Interviewer: The starting design is a 113-residue nanobody against a HAD superfamily hydrolase from Paenibacillus.

The target sequence is: MTNPEMWDLIKQQYSLAPSVEEIIDYQLNAKIKHLQDIEIFPIRGIPELIDELKIRKIPIAVASSSPRRFIEEVLSKFIITHEFNCIVSGEEVPKGKPAPDVYIEAAKQLNVNPSKCIVLEDSRNGIAAAKAAGMRCIGYVNANSGNQDLSSADFIIQSIDEILTKDLISENGG

The nanobody starts as: EVQLVESGGGVVQPGGSLRLSCVASRINVSDYATAWYRQTPGNQRDWLATISISGRTNYADSVKGRFTVSRDNAKNTVYLQMNSLRPEDTALYYCRDSFRGYWGQGTLVTVSS

Here is the predicted structure of the unmutated complex.
């Protein structure tokens, strides 16, 4: 049961005023406040990868299923918001992953051909979205994502540093 | 505990310069990105500049060409050099690191005509 479905059930039981949107916004505000109060760290290797991509002047984007406010708060906490040329939230496109919409929109905002893009993904649905967009996809084995089927990815890595040490970006015509 | 302490604020005339310092304790500034922000009363903190782990810099359009962020690893300090200051630069200035995302206490800059 998703958070919106659970809140619809609670609302019906109490016969009370908040819309589903108001309950979702409250939950998002609570998540943001919790994020601000805890110590979290980016996935090991991501800051170094971003640094190298910016040195090489390769455009980079975030394309995430999360609400824009949450994406921006996470990026702000890691001091990487302004490294990205664009941010696309799945809530800002017609269809979410595994549909390609979020990745097609990211390529559009970057003004690049999807066939020249590479995606870093840790989920089955994300890989499917990337492939449906006509992009190459690096599957990252992430313990925090559970046991995801990454077999549709063009490459599978265990650690982010492999992207640079195995030169996966240059082989893709960077 | 990790702390960032801003200093170097003060009162300057329009067109003047100041250098702000952000001194870190219990972390090395070379291991994390650092960003500068400013805040006027009743407003959100505005991002100004970032220095990355590798020393790359990025600036908001409003300060590009006037402000320079730099890092001195030996002093465990990040600086914000502010040139060609304007009255609208009057604000409380903060630094923030990427280790914990915490804010310093801020240092006040006043540009008075």
């Amino acid at each position: 049961m998703t958070n919106p479905e659970m809140w619809d059930l609670i609302k019906q039981q109490y016969s009370l005023a908040p819309s589903v949107e108001e309950i979702i916004d409250y939950q998002l505000n609570a998540k943001i406040k919790h994020l601000q109060d805890i110590e979290i760290f980016p996935i090991r290797g991501i800051p170094e990868l971003i640094d190298e991509l910016k040195i090489r002047k390769i455009p980079i984007a975030v394309a995430s299923s999360s609400p824009r406010r949450f994406i921006e708060e996470v990026l702000s906490k890691f001091i990487i918001t302004h490294e990205f040329n664009c941010i696309v939230s799945g809530e800002e496109v017609p269809k979410g992953k595994p549909a390609p919409d979020v990745y097609i929109e990211a390529a559009k905002q970057l003004n690049v051909n999807p066939s020249k893009c590479i995606v870093l993904e840790d989920s089955r649905n994300g890989i499917a979205a990337a492939k449906a967009a006509g992009m190459r996809c690096i599957g990252y084995v992430n313990a925090n994502s559970g046991n995801q089927d990454l077999s549709s990815a063009d490459f599978i890595i265990q650690s982010i540093d492999e992207i640079l040490t195995k030169d996966l970006i240059s082989e893709n015509g960077g | 505990e990790v702390q960032l302490v801003e200093s170097g604020g003060g009162v300057v005339q329009p067109g003047g310069s100041l250098r702000l310092s952000c001194v870190a304790s219990r972390i090395n500034v070379s291991d994390y990105a650092t960003a500068w922000y400013r805040q006027t009363p009743g407003n959100q903190r505005d991002w100004l500049a970032t220095i990355s782990i590798s020393g790359r810099t990025n600036y908001a359009d409003s300060v590009k060409g006037r402000f320079t962020v730099s890092r001195d690893n030996a002093k465990n300090t990040v600086y914000l050099q502010m040139n060609s200051l304007r009255p609208e630069d009057t604000a409380l200035y903060y630094c923030r690191d990427s280790f914990r995302g915490y804010w310093g206490q801020g240092t006040l800059v006043t540009v008075s005509s």

How does it sit?

Designer: All structures and binding effects here are computed, not measured. Numbering runs sequentially along each chain, without an antibody scheme.

The binder's Ala33 and Ala35 in CDR1, with Arg96 and Ser98 in CDR3, gather around target Ile79. In CDR2, Ser52 and Ser54 hydrogen-bond to target Asp51, and Arg56 forms salt bridges with target Asp51 and Glu83. Asn58 and framework Trp47 meet target His82. In CDR3, Arg96 also hydrogen-bonds to target Ser76, Phe99 rests on target Phe41, and Arg100 pairs with target Glu39.

Interviewer: We'll compare each variant with the best design so far, called the reference. What does the binder mutation Ser98→Phe do?

Designer: Ser98 lies against target Phe78 and Ile79. The variant ranks worse and has no reliable predicted pose. An aromatic ring could suit those hydrophobic neighbors chemically, but there may be too little room.

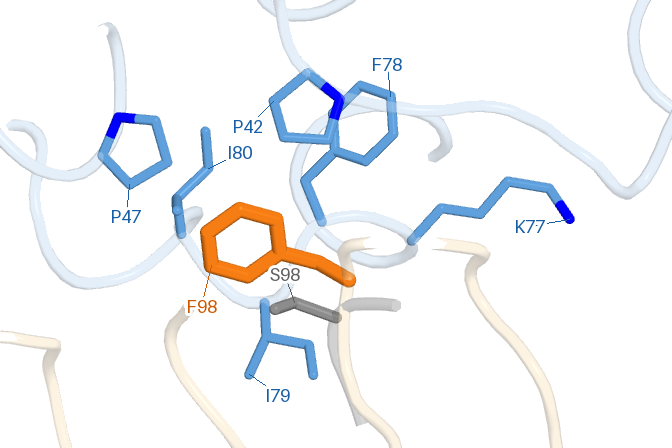
Ser98→Phe near target Phe78 and Ile79, with the old side chain gray, the new one orange and target residues blue. Throughout, dashed lines are the polar contacts of just the one model drawn; only those that persist from model to model count as bonds in the text.

Interviewer: What about Arg56→Ser with Phe99→Leu?

Designer: Besides its salt bridges, Arg56 presses against target Asp51, Lys54 and Ile55, while Phe99 covers target Phe41. The pair is predicted to bind worse, and its placement is uncertain. Losing a positive charge beside acidic residues is a plausible cause, though either mutation could be responsible.

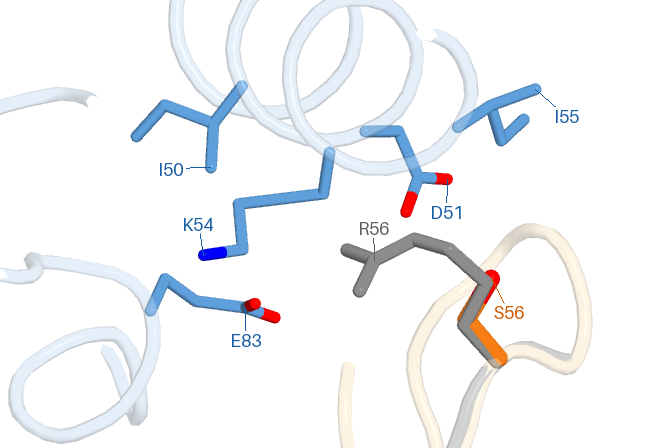
Arg56→Ser near target Asp51 and Glu83, with the variant laid onto the reference pose.

Interviewer: And Thr34→Phe with Arg56→Thr?

Designer: Thr34 in CDR1 only grazes target Ile79, whereas Arg56 bridges target Asp51 and Glu83. The calculation disfavors this variant and settles on no clear pose. Threonine cannot replace those salt bridges, and the added ring might also disturb CDR1.

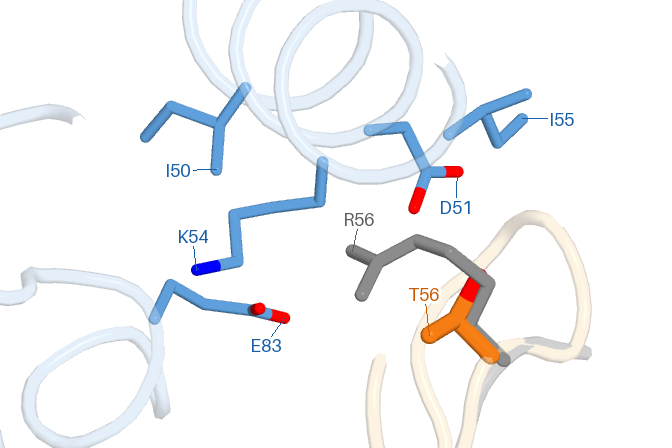
Arg56→Thr near target Asp51 and Glu83, superposed on the reference pose.

Interviewer: How does Ala35→Gln fare?

Designer: The alanine's methyl group touches target Ile79. Glutamine is expected to hurt. Its contacts cannot be assigned with confidence, but a longer, polar side chain probably fits poorly against that isoleucine.

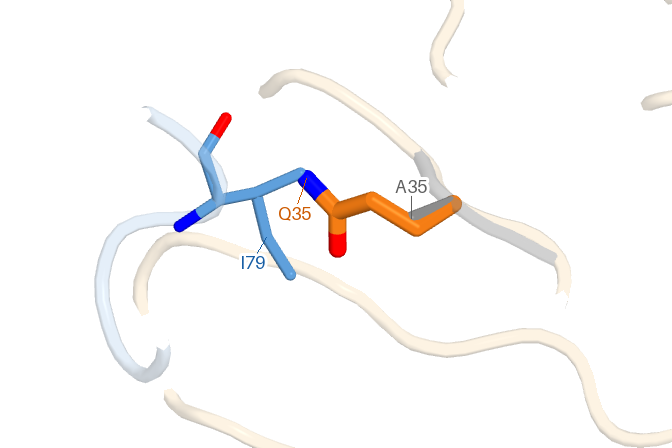
Ala35→Gln beside target Ile79, superposed on the reference pose.

Interviewer: What happens with Thr50→Asn?

Designer: Thr50, in CDR2, scarcely reaches target Ile79. This variant ranks better and becomes the reference. Asn50 now sits against Ile79, although binder Arg96 loses its contact there. Binder Asn58 gains packing against target His82 and a hydrogen bond to target Glu83, so the benefit may come from how this part of CDR2 settles as a whole.

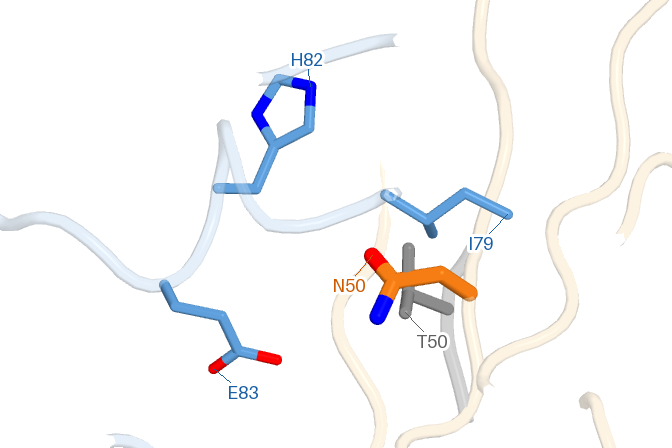
Thr50→Asn with target Ile79, His82 and Glu83.

Interviewer: And Ser52→His?

Designer: Ser52 donates a hydrogen bond to target Asp51. The variant is expected to be a weaker binder. Histidine leans on Asp51 without making that bond, and its bulk may be awkward beside the carboxylate.

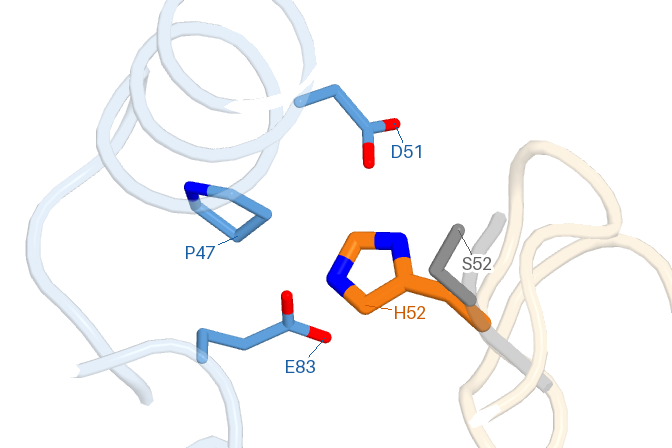
Ser52→His with target Pro47, Asp51 and Glu83.

Interviewer: Suppose Arg56→Met comes with Asp97→Val.

Designer: Arg56 pairs with target Asp51 and Glu83 and touches target Lys54. Asp97, in CDR3, just brushes target Lys77 and Ile79. This combination ranks far worse, with no dependable pose. Methionine keeps much of arginine's length without its charge, which suggests that reach alone is insufficient, but the valine may contribute too.

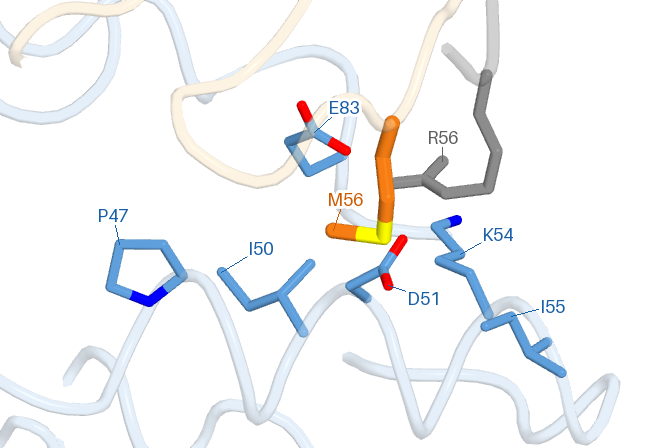
Arg56→Met near target Asp51, Lys54 and Glu83.

Interviewer: What about Arg56→Thr with Ser98→Ala?

Designer: Arg56 holds those same acidic residues, and Ser98 meets target Phe78 and Ile79. Predicted binding is far worse, and the binder cannot be placed reliably. Lost salt bridges are again a likely cause, although the cost of removing serine's hydroxyl cannot be separated out.

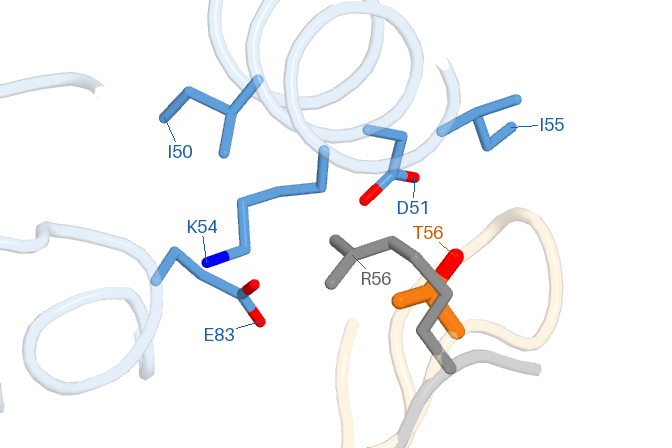
Arg56→Thr near target Asp51, Lys54 and Glu83.

Interviewer: And Ser98→Tyr alone?

Designer: It replaces the serine tucked against target Phe78 and Ile79. The calculation strongly disfavors it. No convincing pose emerges, so crowding is only an inference, but it agrees with the phenylalanine result.

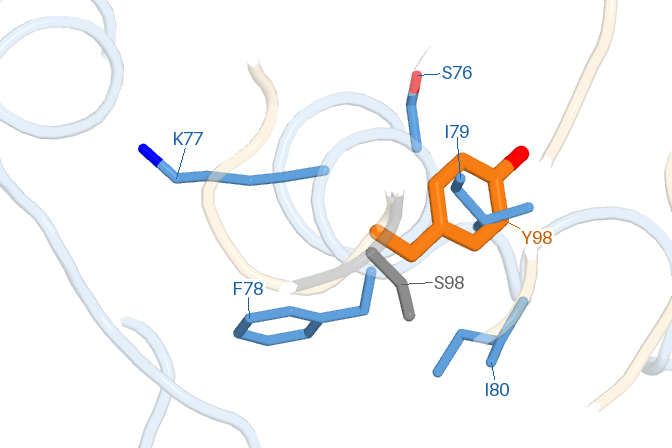
Ser98→Tyr near target Phe78 and Ile79, superposed on the reference pose.

Interviewer: What do Asn50→Thr and Thr57→Ile do together?

Designer: Asn50 contacts target Ile79, while Thr57 in CDR2 has no lasting target contact. The variant ranks worse. The restored threonine hardly meets Ile79, and binder Arg96 returns there. Binder Ser54 loses a hydrogen bond to target Asp51, and binder Arg56 and Asn58 lose packing on target Asp51 and His82, respectively. Ile57 makes no steady contact. Undoing Asn50 probably loosens CDR2, though an indirect effect of isoleucine remains possible.

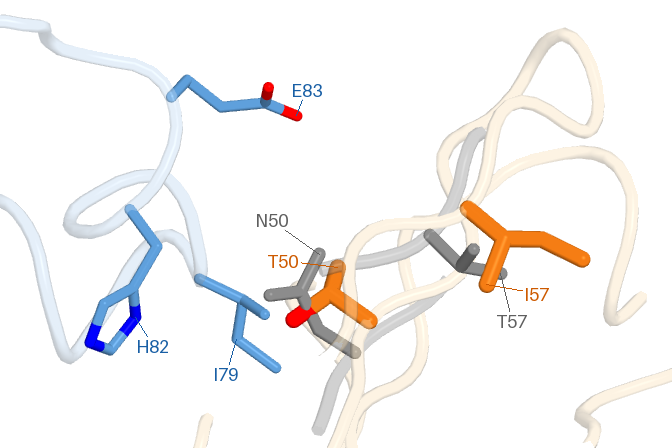
Asn50→Thr and Thr57→Ile with target Ile79, His82 and Glu83.

Interviewer: How about Asn50→Phe?

Designer: Again the asparagine starts against target Ile79. Phenylalanine is expected to hurt. It reaches target Ile79 and Glu83, and binder Arg96 regains Ile79. However, binder Asn58 loses its packing on target His82 and its bond to Glu83, and binder Arg56 stops packing against target Asp51. The ring seems to gain contact at its neighbors' expense.

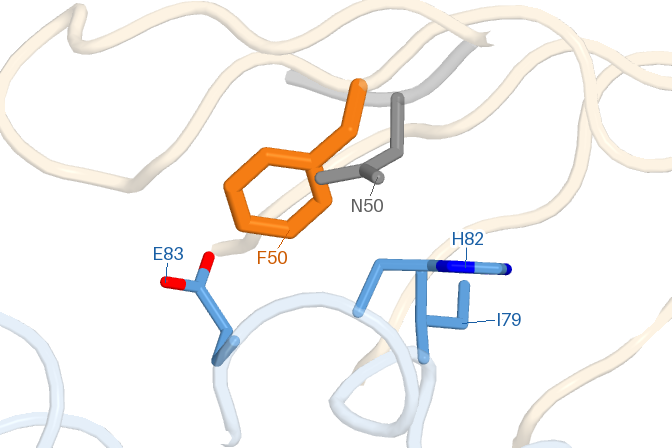
Asn50→Phe with target Ile79, His82 and Glu83.

Interviewer: And Ser52→Thr?

Designer: The serine hydrogen-bonds to target Asp51. This variant ranks about the same, so the reference keeps serine. Threonine only skims target Asp51 and Glu83. The hydrogen bond therefore looks dispensable, and histidine's problem is more likely its size or shape.

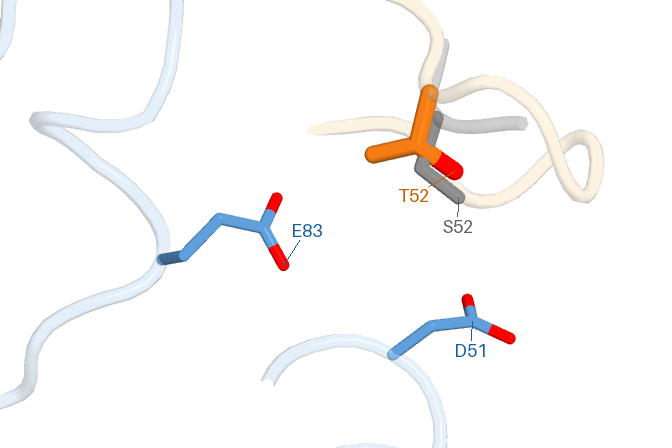
Ser52→Thr beside target Asp51 and Glu83.

Interviewer: What happens with Asp97→Arg and Gly101→Asn?

Designer: Both CDR3 residues make only glancing contact, Asp97 with target Lys77 and Ile79, and Gly101 with Lys77. The variant is predicted to bind far better and becomes the reference.

Arg97 takes over the salt bridge to target Glu39 from binder Arg100. Asn101 lies against target Gln36 and Lys77 and hydrogen-bonds to the lysine. Binder Phe99 gains a backbone-to-backbone hydrogen bond with target Ile40 and contact with target Pro42. Binder Arg96 returns to Ile79, while binder Ser52 loses its bond to target Asp51.

Reversing a charge near Glu39 and adding an amide where glycine has no side chain plausibly seat the loop better. Neither mutation can take the credit alone.

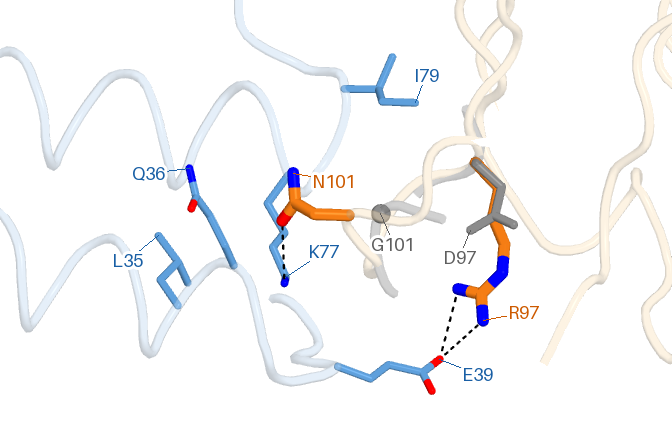
Gly101→Asn and Asp97→Arg near target Gln36, Glu39 and Lys77, with the old binder laid onto the new pose.

Interviewer: What does Ser98→Val do in that setting?

Designer: Ser98 still rests on target Phe78 and Ile79. The variant is expected to be a much weaker binder, and its pose is unresolved. Even a modest branched side chain may be too large here, or the hydroxyl itself may matter.

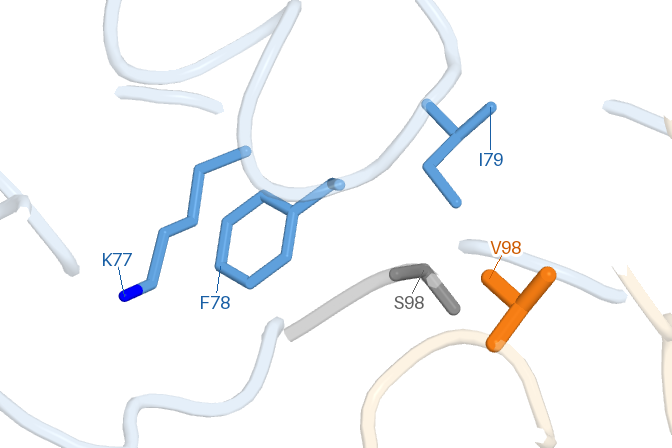
Ser98→Val with target Lys77, Phe78 and Ile79.

Interviewer: And Arg97→Leu with Asn101→Arg?

Designer: Arg97 pairs with target Glu39, and Asn101 engages target Gln36 and Lys77. Replacing them ranks far worse. Leu97 only brushes target Ile79, and Arg101 skims target Asp37, Ile38, Glu39 and Lys77. Binder Arg100 recovers its salt bridge to Glu39, but binder Arg96 loses a hydrogen bond to target Ser76, and binder Phe99 loses its backbone bond with target Ile40. Precise placement of polar groups seems to matter more than the loop's net charge, which is unchanged.

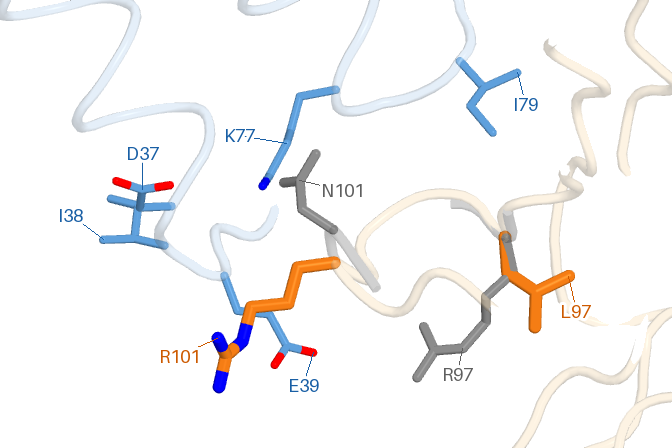
Asn101→Arg and Arg97→Leu near target Glu39, Lys77 and Ile79, with the old binder laid onto the new pose.

Interviewer: What about Thr57→Leu with Phe99→Gly?

Designer: Thr57 has no steady target partner. Phe99 touches target Phe41, Pro42 and Phe78, and its backbone hydrogen-bonds to those of target Ile40 and Lys77. The calculation favors this variant, making it the reference.

Gly99 keeps the backbone bonds, and binder Tyr32 in CDR1 now meets Phe41, perhaps compensating for the missing ring. Leu57 makes no persistent contact. These contacts do not fully explain the gain or show which mutation supplies it.

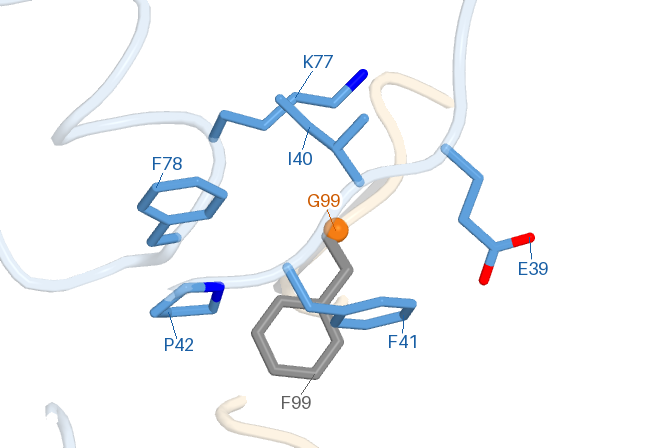
Phe99→Gly with target Ile40, Phe41, Pro42, Lys77 and Phe78.

Interviewer: Which design is best overall?

Designer: That one, carrying Thr50→Asn, Thr57→Leu, Asp97→Arg, Phe99→Gly and Gly101→Asn. It ranks far better than the start, and its interface is predicted with confidence.

Its sequence is: EVQLVESGGGVVQPGGSLRLSCVASRINVSDYATAWYRQTPGNQRDWLANISISGRLNYADSVKGRFTVSRDNAKNTVYLQMNSLRPEDTALYYCRRSGRNYWGQGTLVTVSS

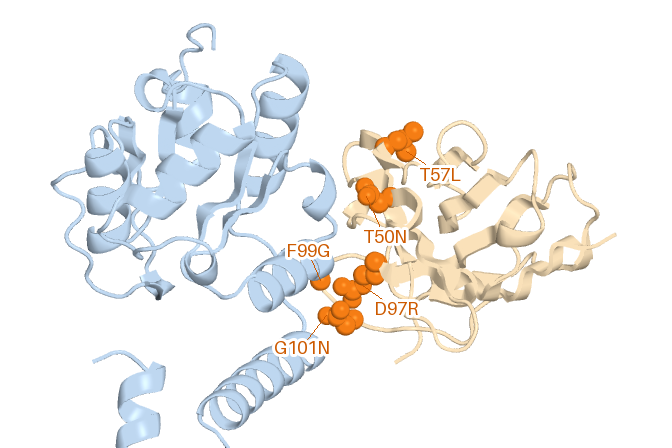
The final complex, with the target pale blue, the binder pale orange and side chains that differ from the start as orange spheres.

Interviewer: So what does this target want from a binder?

Designer: The predictions favor a close fit around target Ile79, using small binder residues at 33, 35 and 98, asparagine at 50, and Arg96, which also bonds to target Ser76. They favor binder Arg56 facing target Asp51 and Glu83, supported by binder Ser54 and Asn58, with Trp47 against target His82. Every variant lacking Arg56 ranks worse, although each carries another mutation.

In CDR3, they favor Arg97 for target Glu39 together with Asn101 for target Gln36 and Lys77. Binder position 99 appears to need its backbone bonds more than a ring, at least alongside Leu57.

The predictions argue against enlarging binder Ala35 or Ser98, placing rings at 50 or 52, and giving up the charges at 56 and 97. Even beside hydrophobic target residues, a bigger hydrophobic side chain can cost more than it adds.